# Reading side-chain swaps in a minibinder for UPF0102 protein FB389_0048

The target, UPF0102 protein FB389_0048 from Actinomycetota: MPPRSRRNLGRGGEDHVAMYLAERGWVIVERNWRCRYGELDIIALDGATLVVVEVKTRSSLTFGHPAEAVDGRKLARIRRLTGLWLAQAEHPAYDAVRIDVAAVIASSDGLAVSMVTVGHR

The starting binder, 66 residues long: LTIDDAYKIAYREFEALVAKLEREEAEAGGSSPPAGSPFSDKNYELAFRFYDPLADELIRRVRASQ

Computed backbone of the complex, before any changes:
């Protein structure tokens, strides 16, 4: 387990989501991909669907409403970055593209993950 | 034409335009930009406005052909 530092708090939630997805049979393709225009948190395969997962931690108090967490402008940005990644990177074959939000919420038993689909392309 | 082809067509053209604009800025006597970014977000936004709708249209056409 990496040391708990201030800069690792967001990574801890993202690591938890990555484990959650892997346990459900998703294949993690890329994490924390960056370009000069932004970044993507997790890129994974759910079967033949390429899924870009935006991770939100409890620092956002609006997690009860995933649509509020990713508005149309943010969705458009994620779609743009996904297109750039697909055009540049070597990647597995896929039939479809989906964008999901994973909310990481603290509970009495640790971290919980709540997932919602917010877009398709 | 596939969905992956649509992404490659649109976003590779995006990258080519950005590279061209950066080259033209350098050739016009533009040394490196002032302290800050050597790559301007304005070139990105200009190119994106032309090529993201192209990707949407190409994907739409692929789906209509299936």
């Amino acid at each position: 387990m990496p040391p708990r530092s201030r800069r690792n708090l967001g990574r801890g939630g993202e690591d938890h989501v990555a484990m959650y997805l892997a346990e459900r049979g998703w294949v993690i393709v890329e994490r924390n991909w960056r370009c000069r225009y932004g970044e993507l948190d997790i890129i994974a395969l759910d079967g033949a669907t390429l899924v870009v997962v935006e991770v939100k931690t409890r620092s956002s108090l609006t997690f009860g409403h995933p649509a509020e967490a990713v508005d149309g402008r943010k969705l458009a940005r994620i779609r743009r970055l996904t297109g750039l990644w697909l055009a540049q990177a070597e990647h597995p074959a896929y039939d479809a593209v989906r964008i999901d939000v994973a909310a990481v919420i603290a509970s009495s038993d640790g971290l919980a993950v709540s997932m919602v689909t917010v877009g398709h392309r | 034409l596939t969905i992956d082809d649509a992404y490659k067509i649109a976003y590779r053209e995006f990258e080519a335009l950005v590279a061209k604009l950066e080259r033209e800025e350098a050739e016009a006597g533009g040394s490196s930009p002032p302290a800050g970014s050597p790559f301007s977000d304005k070139n990105y936004e200009l190119a994106f406005r032309f090529y993201d709708p192209l990707a949407d249209e190409l994907i739409r056409r692929v789906r209509a052909s299936q």

The site centres on a helical stretch of the target, where the positively charged R73, R77, R79 and R80 lead into a nonpolar patch of G83, L84, L86 and A87. Nearby, the target offers V97 on a strand and Y37, H91, Y94, D95 and R121 in loops. The binder faces this surface with two helices joined by a loop.

Each variant makes one swap in the current lead, the best design so far. All structures and outcomes here are computed, and none has been confirmed by experiment.

## 1. D56→Q

Does D56→Q undermine what the starting binder already does well?

Prediction: Yes, it undermines it severely. On the binder's second helix, D56 forms salt bridges with target R79 and R121. Glutamine is polar but uncharged, and the variant cannot be placed reliably on the target. This suggests that the negative charge helps anchor the binder.

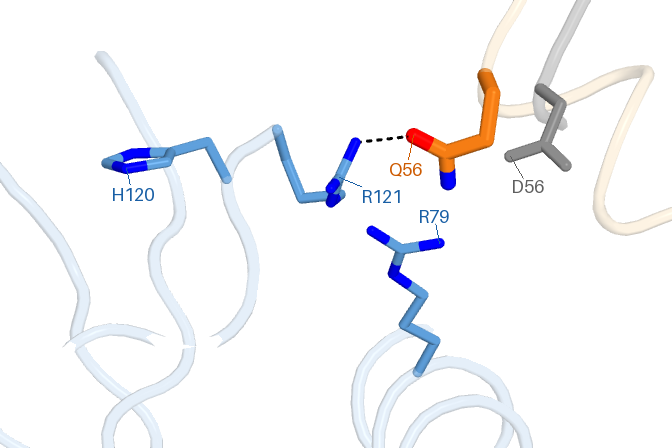
D56→Q beside target R79, H120 and R121, with the old side chain in gray, the new one in orange and target residues in blue. Dashes in these pictures mark polar contacts in a single prediction; the text follows the consensus of the predictions, so the two can differ.

## 2. A55→L

Is A55→L harmful or helpful to the complex?

Prediction: Very helpful. A55, on the binder's second helix, only grazes target R121, whereas leucine reaches far enough to rest against it. Arginine has a long hydrocarbon stem, and covering it may explain the gain. Elsewhere, binder Y44 meets target R36 and binder R63 hydrogen-bonds to the backbone of target D95, while the salt bridges from binder D52 to target R121 and binder D56 to target R79 are lost. This variant becomes the current lead.

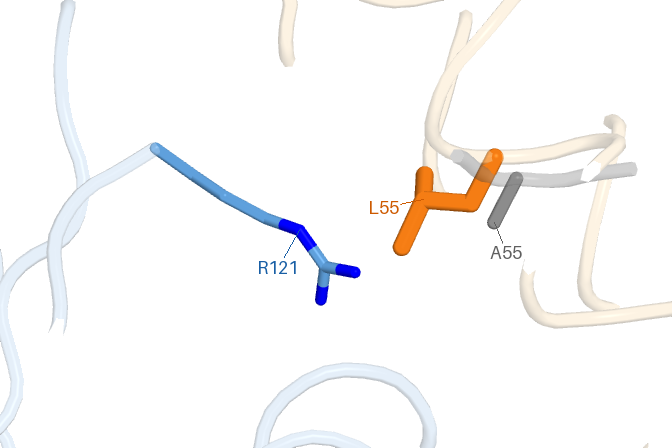
A55→L beside target R121.

## 3. F14→I

Is the F14→I variant predicted to strengthen or weaken binding?

Prediction: It is expected to weaken it greatly. F14, on the binder's first helix, lies against target Y37 and L84. Isoleucine makes no lasting contact, and binder Y7 and Y11 lose touch with target G83 and Q88, respectively. New polar contacts elsewhere do not compensate. A shorter, branched side chain apparently cannot replace the flat ring, even though both are nonpolar.

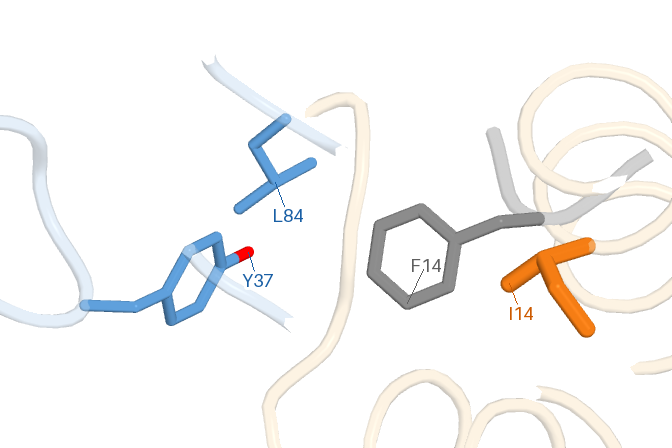
F14→I beside target Y37 and L84.

## 4. Y7→L

Does Y7→L undermine what the current lead does well?

Prediction: Yes, badly. From the binder's first helix, Y7 covers target G83, L86 and V97. With leucine, no dependable arrangement of the complex emerges. Glycine has no side chain and leaves room on the target helix, which a broad ring probably fills better than leucine can.

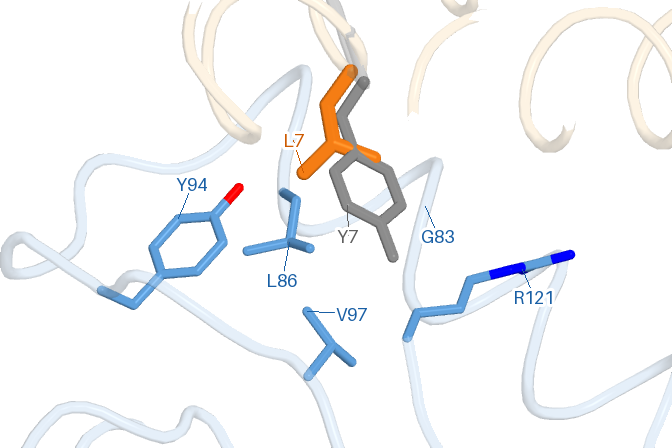
Y7→L, with the variant laid onto the earlier pose, beside target G83, L86, Y94, V97 and R121.

## 5. F14→Y

Is F14→Y harmful or helpful to the complex?

Prediction: Harmful. Tyrosine keeps the ring at binder position 14, but it settles against target R80 instead of Y37 and L84. Binder I3, Y7 and Y11 also lose some packing. The added hydroxyl may suit the original, largely nonpolar spot poorly. The cost is smaller than with isoleucine, consistent with ring shape mattering here.

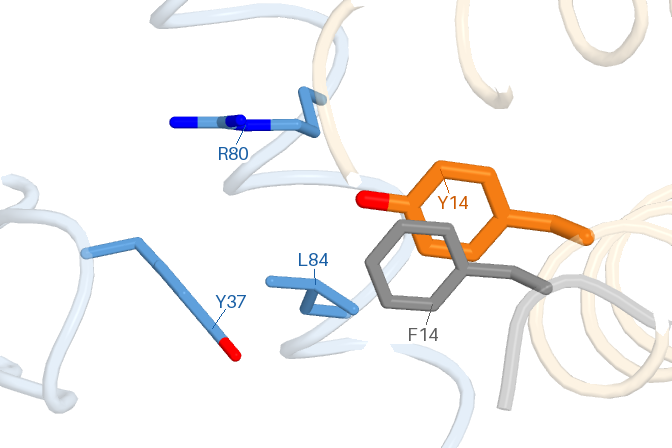
F14→Y beside target Y37, R80 and L84.

## 6. E45→Y

Is the E45→Y variant predicted to strengthen or weaken binding?

Prediction: Modelled binding weakens. E45, on the binder's second helix, forms a salt bridge with target R80, while tyrosine finds no consistent partner. Binder Y44 also lets go of target R36. Binder K8 and F39 gain packing, but apparently too little to make up for removing a negative charge beside an arginine-rich surface.

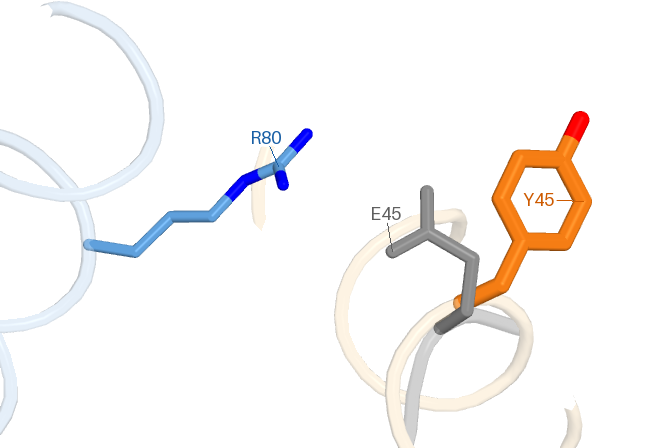
E45→Y beside target R80.

## 7. D56→R

Does D56→R undermine the current lead's fit to the target?

Prediction: Yes, by a wide margin. Binder D56 pairs with target R121 in the current lead. Arginine reverses the charge and sits close to target R79 and R121, so repulsion probably replaces attraction. Binder I3, Y11 and Y44 lose contacts too, so the disturbance reaches both helices.

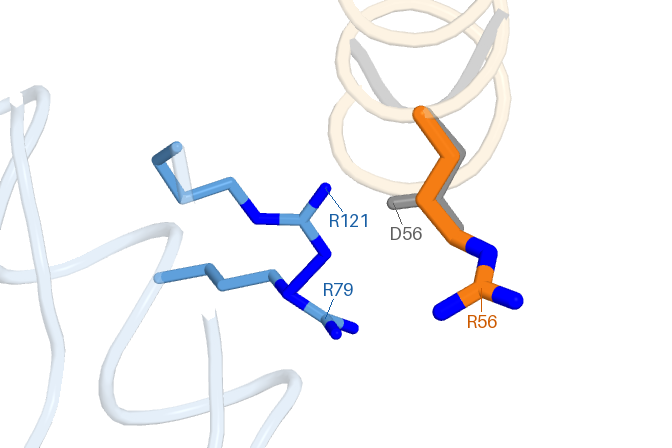
D56→R, with the old binder laid onto the new pose, beside target R79 and R121.

## 8. F39→Y

Is F39→Y harmful or helpful to the complex?

Prediction: Harmful. F39, in the binder's loop, nestles against target Y37, R77 and L81. Tyrosine holds none of these contacts steadily, and binder I3, Y44 and R63 lose interactions as well. A hydroxyl is costly to bury without a hydrogen-bond partner, which may be why the plain ring does better.

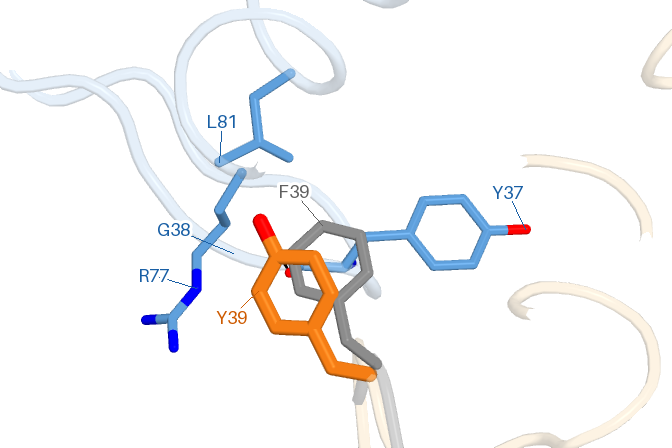
F39→Y beside target Y37, G38, R77 and L81.

## 9. D4→N

Is the D4→N variant predicted to strengthen or weaken binding?

Prediction: It is expected to weaken it. D4, early in the binder's first helix, touches target Y94 and hydrogen-bonds to it. Asparagine, similar in shape but neutral, does the same, although neighbouring binder I3 loses its contact with target Y94. The contacts explain little here, and the missing negative charge may matter against so positive a site.

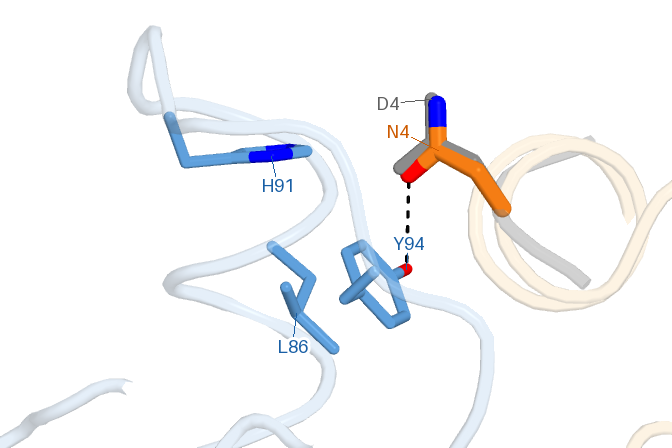
D4→N beside target L86, H91 and Y94.

## 10. D56→Y

Does D56→Y undermine what the current lead does well?

Prediction: Yes, severely. The salt bridge from binder D56 to target R121 disappears, and tyrosine forms no stable contact in its place. Binder L55 also comes away from that arginine. Amide, positive and aromatic replacements all fare much worse at position 56, which points to a need for negative charge.

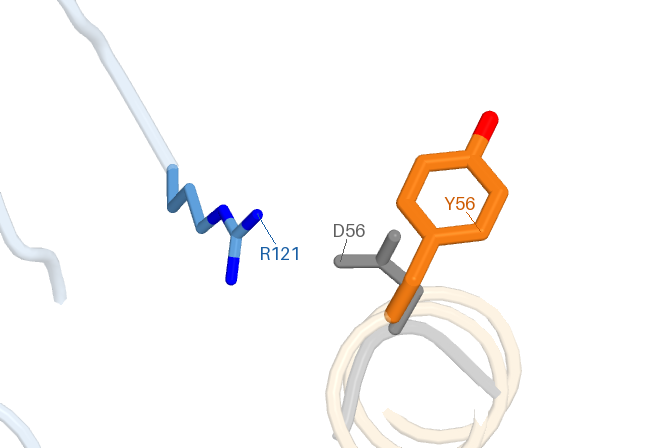
D56→Y beside target R121.

## 11. Y44→E

Is Y44→E harmful or helpful to the complex?

Prediction: Helpful. Y44, on the binder's second helix, leans on target R36 and Y37 and hydrogen-bonds to the former. Glutamate instead forms a salt bridge with target R73. This charge pair seems to outweigh both the old contacts and two further losses, binder L55's packing against target R121 and binder R63's hydrogen bond to the backbone of target D95. The variant becomes the current lead, carrying A55→L and Y44→E.

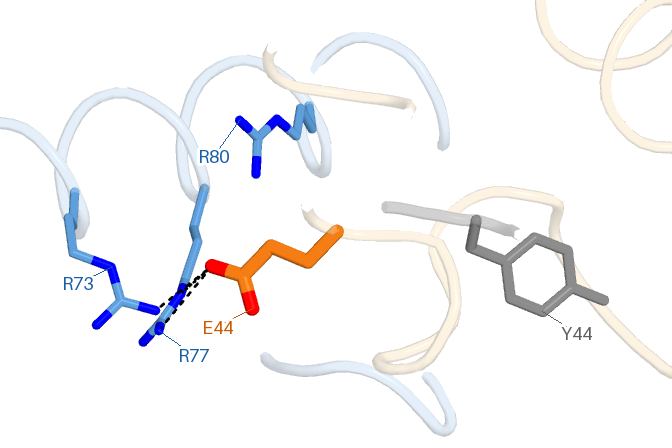
Y44→E, with the old binder laid onto the new pose, beside target R73, R77 and R80.

## 12. Y51→E

Is the Y51→E variant predicted to strengthen or weaken binding?

Prediction: Modelled binding weakens sharply. Y51, on the binder's second helix, lies against target R80. Glutamate could in principle pair with that arginine, yet the binder's placement becomes uncertain. An acid evidently does not suit every position near a positive charge, and this one may need the bulk of a ring.

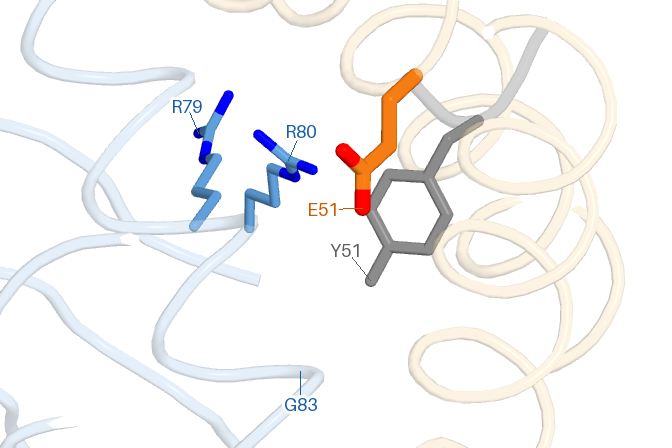
Y51→E beside target R79, R80 and G83.

## 13. Y51→H

Does Y51→H undermine the current lead's fit to the target?

Prediction: Yes, greatly. Histidine still touches target R80, but the binder shifts. Binder I3 gains contact with target A96 and V97, and binder Y7 with target R79. Meanwhile, binder Y11 leaves target A87 and binder D52 loses its salt bridge to target R80. The larger tyrosine may help seat both helices in a way that simply touching the arginine does not.

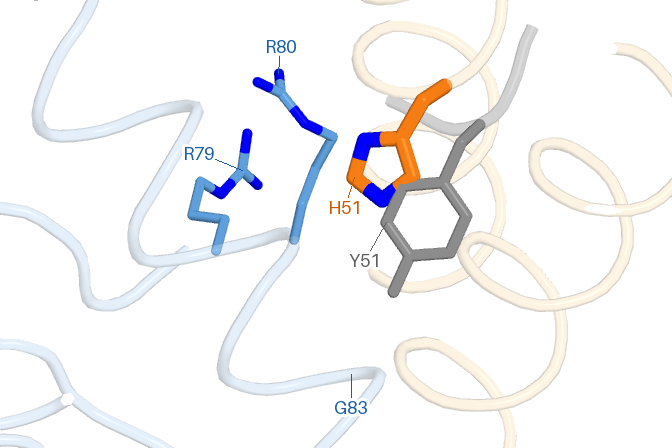
Y51→H beside target R79, R80 and G83.

## 14. S37→A

Is S37→A harmful or helpful to the complex?

Prediction: Neither; it is roughly neutral. S37, in the binder's loop, rests on target L84, while alanine only brushes target R36. Binder Y51 also loses its contact with target R80. The serine hydroxyl appears dispensable, but removing it brings no clear gain, so the current lead stays.

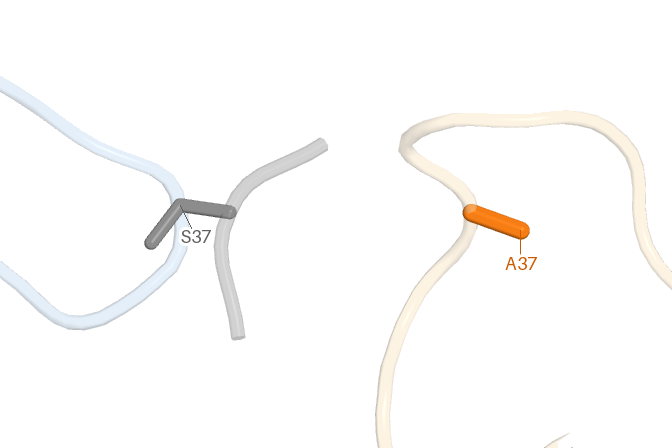
S37→A, with the old binder laid onto the new pose and no target residue near enough to be drawn.

## 15. A35→Y

Is the A35→Y variant predicted to strengthen or weaken binding?

Prediction: Neither; predicted binding stays about the same. A35, in the binder's loop, has no regular target partner, and the much larger tyrosine only skims target R36. Binder Y51 again parts from target R80 at no clear cost, suggesting that its value goes beyond that contact. The swap is not carried forward.

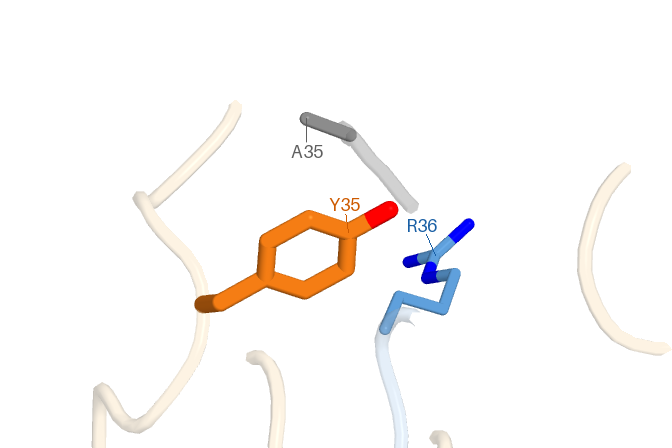
A35→Y, with the old binder laid onto the new pose, beside target R36.

## 16. F39→Y with E44 in place

Does F39→Y undermine the current lead now that it carries Y44→E?

Prediction: Yes, severely. Binder F39 now sits against target R80 and L84. Tyrosine stays at the interface, touching target Y37, R80 and L81, but leaves L84. Binder Y7 also loses target G83, and the salt bridge from binder D52 to target R80 breaks. In both backgrounds, the hydroxyl seems to move the ring from its preferred place and unsettle contacts beyond the loop.

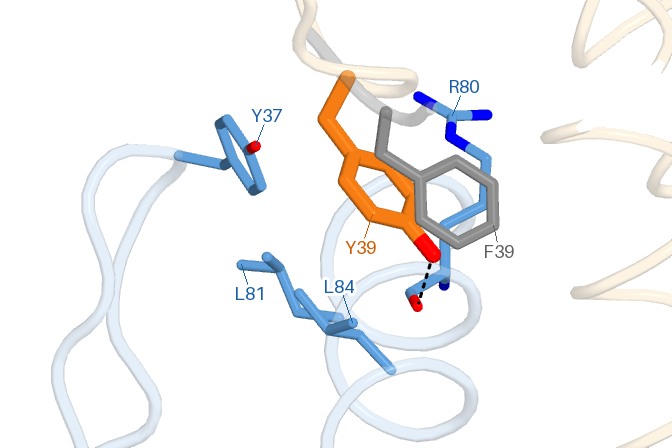
F39→Y beside target Y37, R80, L81 and L84.

## The best design and what this target wants

The best design carries A55→L and Y44→E. It is predicted to bind far better than the starting binder, and its interface is modelled with confidence.

Its sequence: LTIDDAYKIAYREFEALVAKLEREEAEAGGSSPPAGSPFSDKNEELAFRFYDPLLDELIRRVRASQ

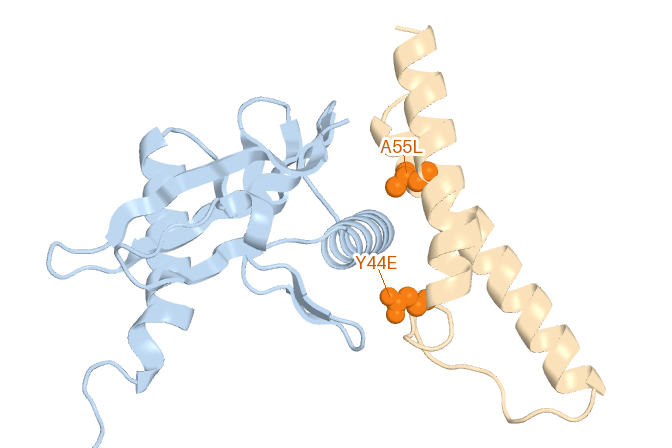
The whole final complex, with the target in pale blue, the binder in pale orange and the changed side chains, L55 and E44, as orange spheres.

The predictions favor acidic side chains placed to meet the target's arginines. Binder D56 pairs with target R79 and R121, binder E44 with target R73, and binder D52 with target R80. Binder D4, beside target Y94, also does better than its neutral counterpart.

They also favor particular rings: binder Y7 over target G83, L86 and V97, binder F39 against target R80 and L84, and binder Y51 beside target R80. Binder Y11 covers target L84 and A87, although no swap tests it or D52. Binder F14, E45 and L55 each beat the alternatives tried, but none has a steady target contact in the final complex, so their roles there are less certain.

The predictions count against removing or reversing the charge at binder position 56, shrinking the side chains at 7, 14 or 51, and adding a hydroxyl at 14 or 39. Binder loop positions 35 and 37 tolerate the swaps tried without gaining from them. Overall, the favored binder keeps its aromatic side chains in place and surrounds them with acids that can reach the target's arginines.